Designing an antibody Fv against a bacterial mRNA interferase

The surface this Fv covered on its target, a bacterial mRNA interferase, was made of several loops and the strands beside them, with a mix of hydrophobic, polar and charged side chains.

Target sequence: MKEQFEIWLVNLNPSRGTEPGKIRPSVVIQTNLLNQLDHPSTLICPITSQLSDEENILRVKVEGKGTGLEQESEILVDQIRALDNRRFIEKLGKINKEKALELQRKLKAVLDF

Starting Fv: VH: QVQLVQSGAEVKKPGASVKVSCKASGYNIRYLAMNWMRQAPGQGLEWMGWIDDYFDKITYADKFQGRVTFTLDTSISTAYMELSRLRSDDTAVYYCARQGYDDIGNALFYWGQGTLVTVSS VL: DVVMTQSPLSLPVTLGQPASISCRSSQSLLNSDGKNVLHWYLQKPGQSPQLLIYLASNRLSGVPDRFSGSGSGTDFTLKISRVEAEDVGVYYCMQSLGGLYTFGQGTKLEIK

Predicted complex (target, then binder):
Amino acid sequence: MKEQFEIWLVNLNPSRGTEPGKIRPSVVIQTNLLNQLDHPSTLICPITSQLSDEENILRVKVEGKGTGLEQESEILVDQIRALDNRRFIEKLGKINKEKALELQRKLKAVLDF
Amino acid sequence: QVQLVQSGAEVKKPGASVKVSCKASGYNIRYLAMNWMRQAPGQGLEWMGWIDDYFDKITYADKFQGRVTFTLDTSISTAYMELSRLRSDDTAVYYCARQGYDDIGNALFYWGQGTLVTVSS
Amino acid sequence: DVVMTQSPLSLPVTLGQPASISCRSSQSLLNSDGKNVLHWYLQKPGQSPQLLIYLASNRLSGVPDRFSGSGSGTDFTLKISRVEAEDVGVYYCMQSLGGLYTFGQGTKLEIK
Repeated sequence: MKEQFEIWLVNLNPSRGTEPGKIRPSVVIQTNLLNQLDHPSTLICPITSQLSDEENILRVKVEGKGTGLEQESEILVDQIRALDNRRFIEKLGKINKEKALELQRKLKAVLDF
Repeated sequence: QVQLVQSGAEVKKPGASVKVSCKASGYNIRYLAMNWMRQAPGQGLEWMGWIDDYFDKITYADKFQGRVTFTLDTSISTAYMELSRLRSDDTAVYYCARQGYDDIGNALFYWGQGTLVTVSS
Repeated sequence: DVVMTQSPLSLPVTLGQPASISCRSSQSLLNSDGKNVLHWYLQKPGQSPQLLIYLASNRLSGVPDRFSGSGSGTDFTLKISRVEAEDVGVYYCMQSLGGLYTFGQGTKLEIK
């Protein structure tokens, strides 16, 4: 069962022709209220290892320890997606409380709440 | 801590087959394509293909189509490359390498130590 | 088939001086996601290749900042701002467009 702020490997796209499918890490941003009710999709933000040069509201830096990430990475705060639960592959880890609070603040900022 | 540990060096005669193993640890071998490369002595790297268990797909480079077979044994986290009808110009170091996540464009992120296969009469 | 052509194939360099390696592809490496799927590897003497730069310009974690990648489409460059003794080896570019991968011929960097 997925929980908010967990990092999961997800299948973003199926394999096509000679191309491999698109598997990458994402962080669950969906409320546990919905996660616990077996809602058929889960809101996520993708994670990238392509780091930005500067602090901004669109990125949260995430370190490898405890997260299961293979490199220093950033959460793409404005690239929110609803992903079918069948596309979740494996839990990698979880972001720490400090990063979870930062992500919440930046999500509020990009959504103007 | 992803590690790829390959089987030891082999000496084969022309016409034989060789099967190189690549044991993976630190991740689930099902979820990211395992690539195979070779490098003849003093030569550059040559891509042989990849196997992806999650998407149930295998891709062989055209040069090796019909002579190479990739398999996985997920119960022991091991990938295999078998090359048949060996000839002297198949003498090379053979590498396995795990593909990275999609966000690094399928770059070959973790490499095994290499397996020398010598084909001589 | 995407053909990758490196130049130079041999690159003797004085310690502390810059080095530049060119990689050219027979077709654009810009994929449907708008990313240039070109990667750089270093194979030090007696070692397996190691990834340095992915997607043309992104350094892998732990790679020194004296390494930089640039380019787009068909023309790509790897630069080393100040060559150190540990940089000796063979540099390869690799394209990963469409799941059919190709390496360049390699560039042997050595200290003169």

All structures and binding effects here were computed with a model, and none was measured. Numbering is sequential along each chain and follows no antibody scheme. Fv residues are labelled heavy or light, and each variant was compared with the parent sequence, meaning the best design up to that point.

Variant 1. Light L60A shortened a CDR-L2 leucine that rested against target Gln71. For this binder, the edit was predicted to be binding-neutral. Alanine kept no lasting contact with the target, which suggested that the leucine's contact had been worth little. The parent sequence stayed as it was.

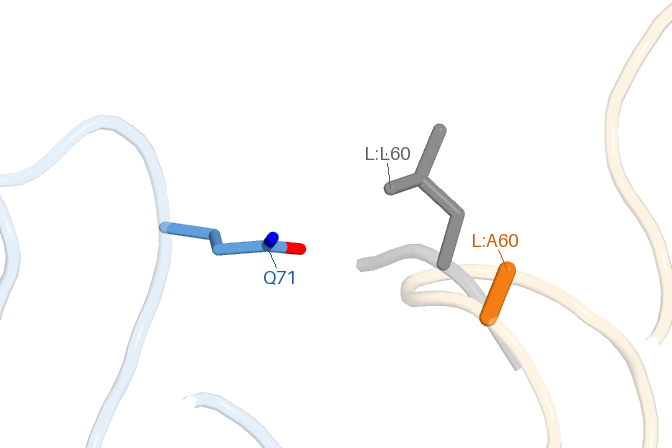
Light L60A beside target Gln71, with the old side chain in gray, the new one in orange and the target residue in blue. These views use one predicted model apiece and draw its polar contacts as dashes; the discussion ignores those that don't recur across predictions.

Variant 2. Light L60N replaced the same leucine, next to target Gln71, with a polar amide. Applied to this Fv, it yielded a predicted binder equivalent to the parent sequence and was not kept. Asparagine only grazed target Gln71, again implying that little depended on hydrophobic contact here.

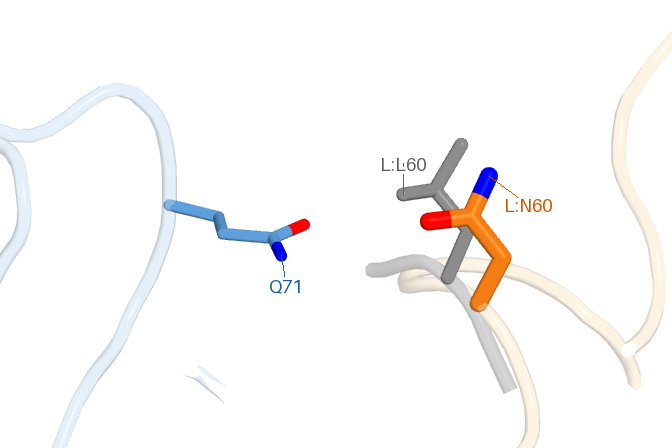
Light L60N beside target Gln71.

Variant 3. Light Y54F removed the hydroxyl from a framework tyrosine that hydrogen-bonded to the side chain and backbone of target Ser49. Per the model, binding moved upward relative to the parent sequence. Phenylalanine packed against the serine instead. Elsewhere, target Arg24 gained a salt bridge with heavy Asp102 and lost its close approach to the like-charged light Lys35, which now hydrogen-bonded to target Gln50. Light Ser61 also bonded to the backbone of target Glu72. Ring packing and better-arranged charges probably outweighed the lost hydrogen bonds, and the edit was carried forward.

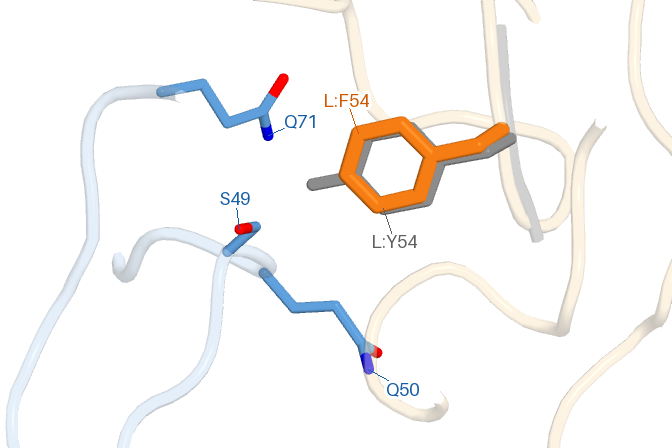
Light Y54F with target Ser49, Gln50 and Gln71.

Variant 4. Heavy L32F + I104M changed a CDR-H1 leucine that brushed target Ile23 and a CDR-H3 isoleucine that just reached target Ser49. In terms of predicted binding, the pair was neither a gain nor a loss, and it was set aside. The phenylalanine settled against target Leu9 and the methionine against target Ser49, but heavy Tyr31 lost its own contact with that leucine. The new packing may simply have replaced old packing.

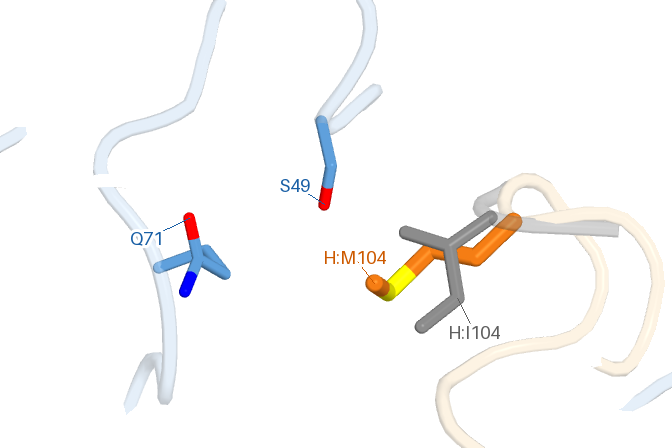
Heavy I104M with target Ser49 and Gln71.

Variant 5. Heavy Y31L replaced a CDR-H1 tyrosine that lay across target strand residues Leu9, Ile89 and Glu90. With this edit, the Fv was predicted to rank alongside the parent sequence, which was retained. Leucine still covered target Ile89 and Glu90 but no longer reached Leu9, so the aromatic ring appeared dispensable.

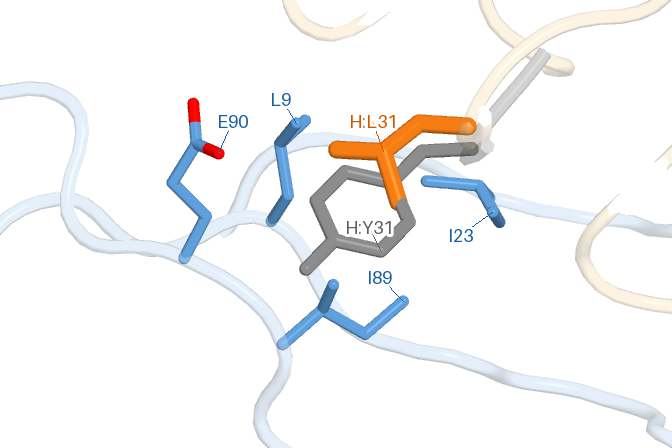
Heavy Y31L with target Leu9, Ile23, Ile89 and Glu90.

Variant 6. Heavy F109D + light L60F altered a CDR-H3 phenylalanine lying against target Glu70 and the leucine lying against target Gln71. For this binder, the pair was predicted to hinder binding, and it was dropped. Light Phe60 kept the leucine's contact, while heavy Asp109 put a negative charge close to target Glu70, which also lost its contact with heavy Tyr101. Repulsion between the carboxylates was a plausible cause, although neither edit was tested alone.

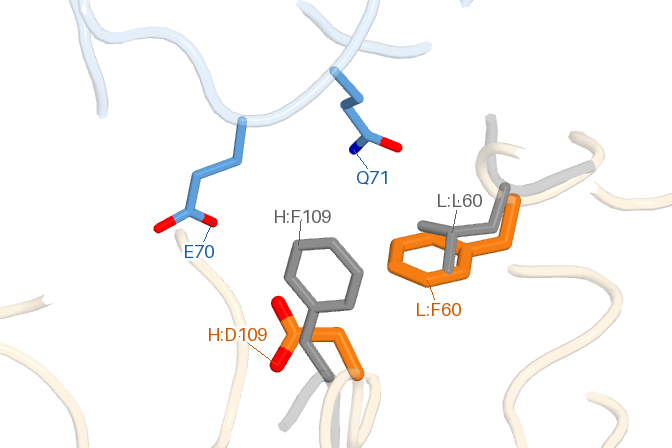
Heavy F109D + light L60F with target Glu70 and Gln71.

Variant 7. Heavy Y101F took the hydroxyl off a CDR-H3 tyrosine nestled among target Leu9, Arg24, Pro25 and Glu70. The edit yielded a looser predicted binder and was discarded. Phenylalanine touched the same residues, so the contacts did not explain the loss. The hydroxyl may have suited these partly charged surroundings, but no hydrogen bond from it to the target was evident.

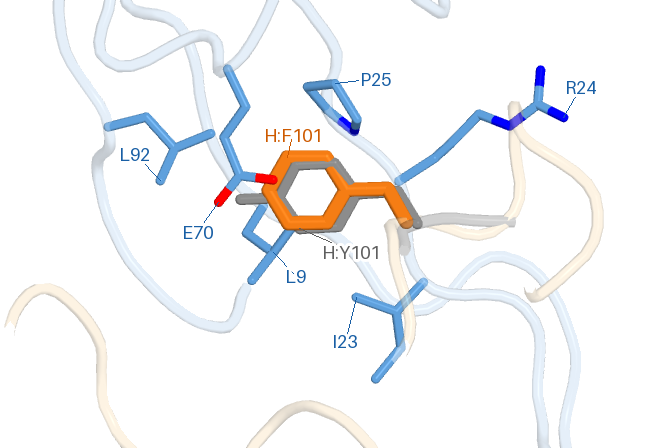
Heavy Y101F with target Leu9, Ile23, Arg24, Pro25, Glu70 and Leu92.

Variant 8. Heavy I104M + light L60A changed the isoleucine at the edge of target Ser49 and the leucine against target Gln71. Per the model, binding moved neither up nor down, and the parent sequence stood. Methionine skimmed target Ser49 and Gln71, and alanine skimmed the latter. Both seemed too peripheral to matter in this combination.

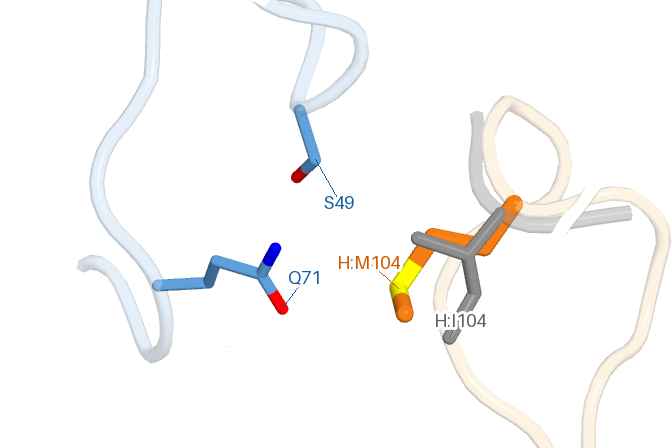
Heavy I104M near target Ser49 and Gln71.

Variant 9. Heavy Y31L + I104M replaced the tyrosine on target Leu9, Ile89 and Glu90 along with the isoleucine near target Ser49. In terms of predicted binding, this was an improvement over the parent sequence, and both edits were carried forward. Leucine now sat against target Ile23 and Ile89, a reasonable aliphatic match, while methionine lightly touched target Ser49 and Gln71. Heavy Asp52 gained a hydrogen bond to the backbone of target Gly21, but that had also happened in neutral variants. Since heavy Y31L had been neutral alone and heavy I104M neutral in other pairs, the gain may have needed both.

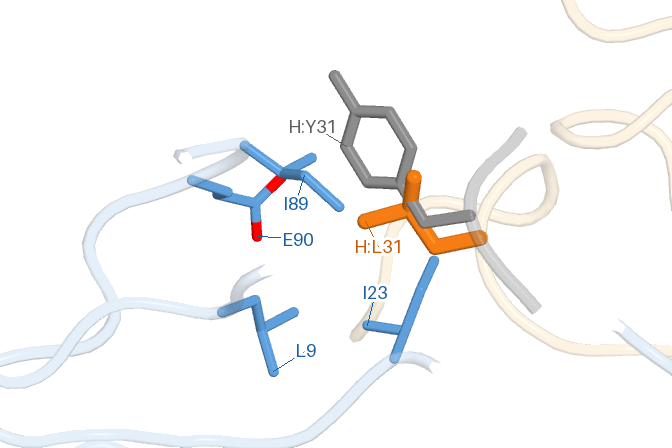
Heavy Y31L among target Leu9, Ile23, Ile89 and Glu90.

Variant 10. Heavy Q99L exchanged a CDR-H3 glutamine that leaned on target Pro20 for leucine. With this edit, the Fv was predicted to rank above the parent sequence, and it became the new parent. Leucine kept the proline contact, and a nonpolar side chain probably suited that hydrocarbon ring better than an amide had. Target Ile23 also gained packing from heavy Leu32 and a further hydrogen bond to its backbone from heavy Asp102.

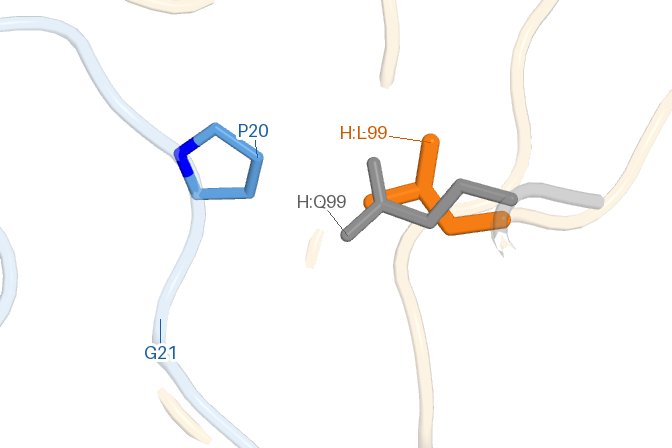
Heavy Q99L with target Pro20 and Gly21.

Variant 11. Heavy D52N neutralized the CDR-H2 aspartate that hydrogen-bonded to the backbone of target Gly21. For this binder, the edit was predicted to hinder binding severely, and it was rejected. Asparagine lost the bond and only grazed target Pro20. CDR-H1 lost contacts too, with heavy Asn28 letting go of target Glu90 and heavy Leu31 leaving target Ile23 and Glu90. The carboxylate, a stronger hydrogen-bond acceptor than an amide, may have helped hold this side of the interface in place.

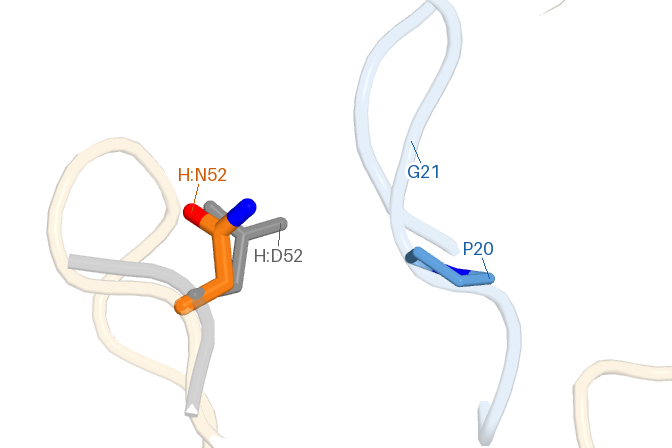
Heavy D52N with target Pro20 and Gly21.

Variant 12. Heavy Y101W + light F54Y enlarged the ring among target Leu9, Arg24, Pro25 and Glu70 and restored the hydroxyl to the ring against target Ser49. Together they yielded a looser predicted binder and were not kept. Tryptophan reached target Leu69 and Leu92 but left Arg24, while light Tyr54 regained its bonds to target Ser49 and touched Gln50. Undoing variant 3 could have accounted for the loss, so the tryptophan's own effect remained unresolved.

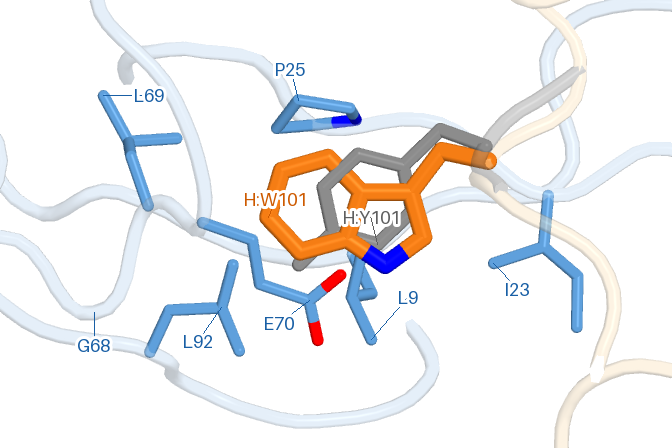
Heavy Y101W with target Leu9, Ile23, Pro25, Gly68, Leu69, Glu70 and Leu92.

Variant 13. Heavy F109E replaced a phenylalanine that by now made only glancing contact with target Glu70 and Gln71. Per the model, binding moved sharply downward, and the parent sequence was retained. Glutamate packed against target Gln71 and hydrogen-bonded to it, but also brought its charge close to target Glu70. As with aspartate at this position, repulsion was the likely problem, and the new bond did not make up for it.

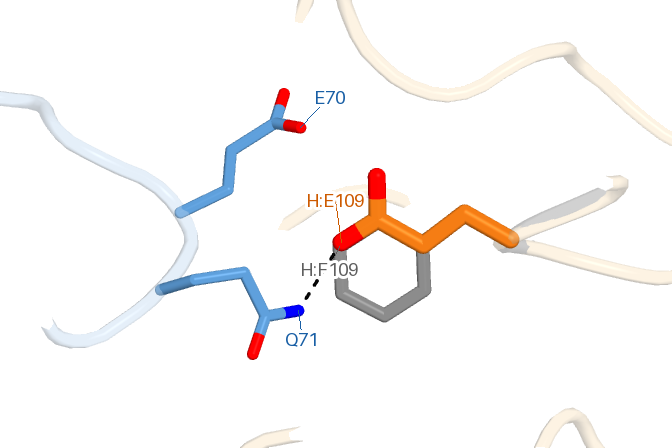
Heavy F109E with target Glu70 and Gln71.

Variant 14. Light S61D changed the CDR-L2 serine that hydrogen-bonded to the backbone of target Glu72. In terms of computed binding, it was neither a gain nor a loss, and it was not adopted. Aspartate kept the bond and added packing against target Gln71 and Glu72, while sitting near the latter's negative charge. The extra contact and the repulsion may have cancelled.

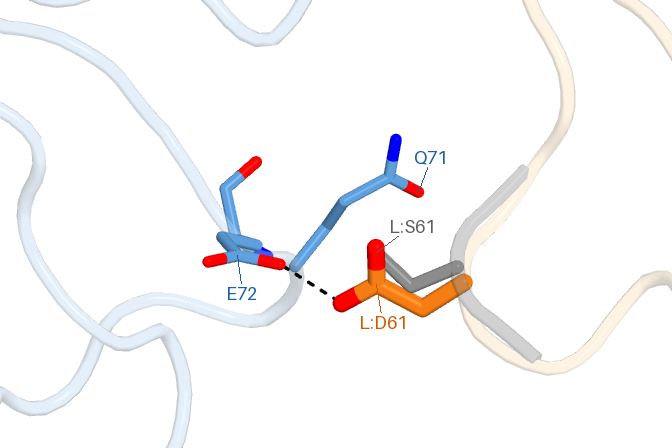
Light S61D with target Gln71 and Glu72.

Variant 15. Light F54Q swapped the ring against target Ser49 for a flexible amide. With this edit, the Fv was predicted to rank far below the parent sequence, which stayed in place. Glutamine hydrogen-bonded to the serine, but the ring's packing was gone, and heavy Asn28, Leu32 and Tyr101 lost contact with target Glu90, Ile23 and Arg24, respectively. Together with the tyrosine results, this suggested that a nonpolar ring was worth more here than a hydrogen bond.

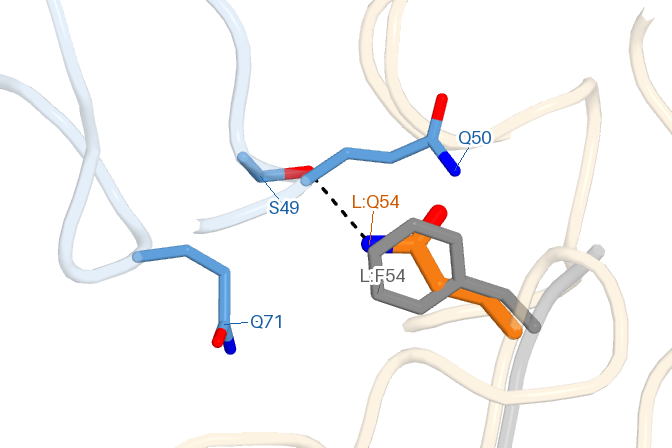
Light F54Q with target Ser49, Gln50 and Gln71.

The best design overall was variant 10, carrying heavy Y31L + Q99L + I104M and light Y54F. It was predicted to bind far better than the starting Fv, and its interface was modelled with confidence.

Final Fv: VH: QVQLVQSGAEVKKPGASVKVSCKASGYNIRLLAMNWMRQAPGQGLEWMGWIDDYFDKITYADKFQGRVTFTLDTSISTAYMELSRLRSDDTAVYYCARLGYDDMGNALFYWGQGTLVTVSS VL: DVVMTQSPLSLPVTLGQPASISCRSSQSLLNSDGKNVLHWYLQKPGQSPQLLIFLASNRLSGVPDRFSGSGSGTDFTLKISRVEAEDVGVYYCMQSLGGLYTFGQGTKLEIK

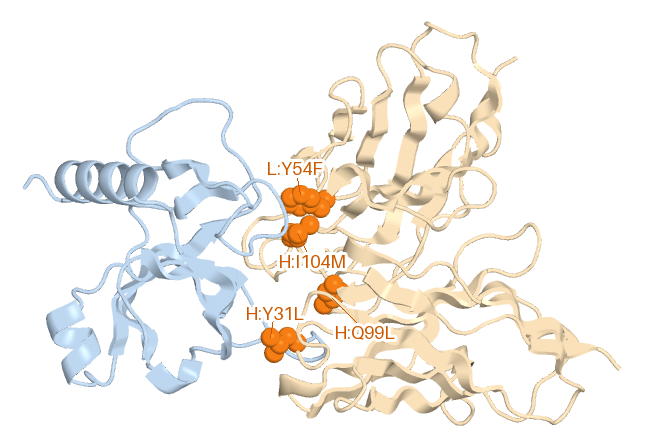
The whole final complex, with the target in pale blue, the Fv in pale orange and the side chains that differ from the start as orange spheres.

For a binder to this surface, the predictions favored nonpolar packing combined with hydrogen bonds to the target's backbone. The clearest preferences were phenylalanine at light 54 against target Ser49, leucine at heavy 99 against target Pro20, aspartate at heavy 52 for the backbone of target Gly21, and tyrosine over phenylalanine at heavy 101, among target Leu9, Arg24, Pro25 and Glu70. Heavy Leu31, on target Ile23 and Ile89, was favored together with heavy Met104. Heavy Arg98, Asp102 and Asp103 supplied polar contacts to target Glu70, Ile23 and the Thr48 to Gln50 stretch, respectively, but were never varied. Light 60 tolerated alanine or asparagine, and light 61 tolerated aspartate. The predictions argued against putting an acid at heavy 109 beside target Glu70, neutralizing heavy Asp52, or trading the ring at light 54 for a polar amide.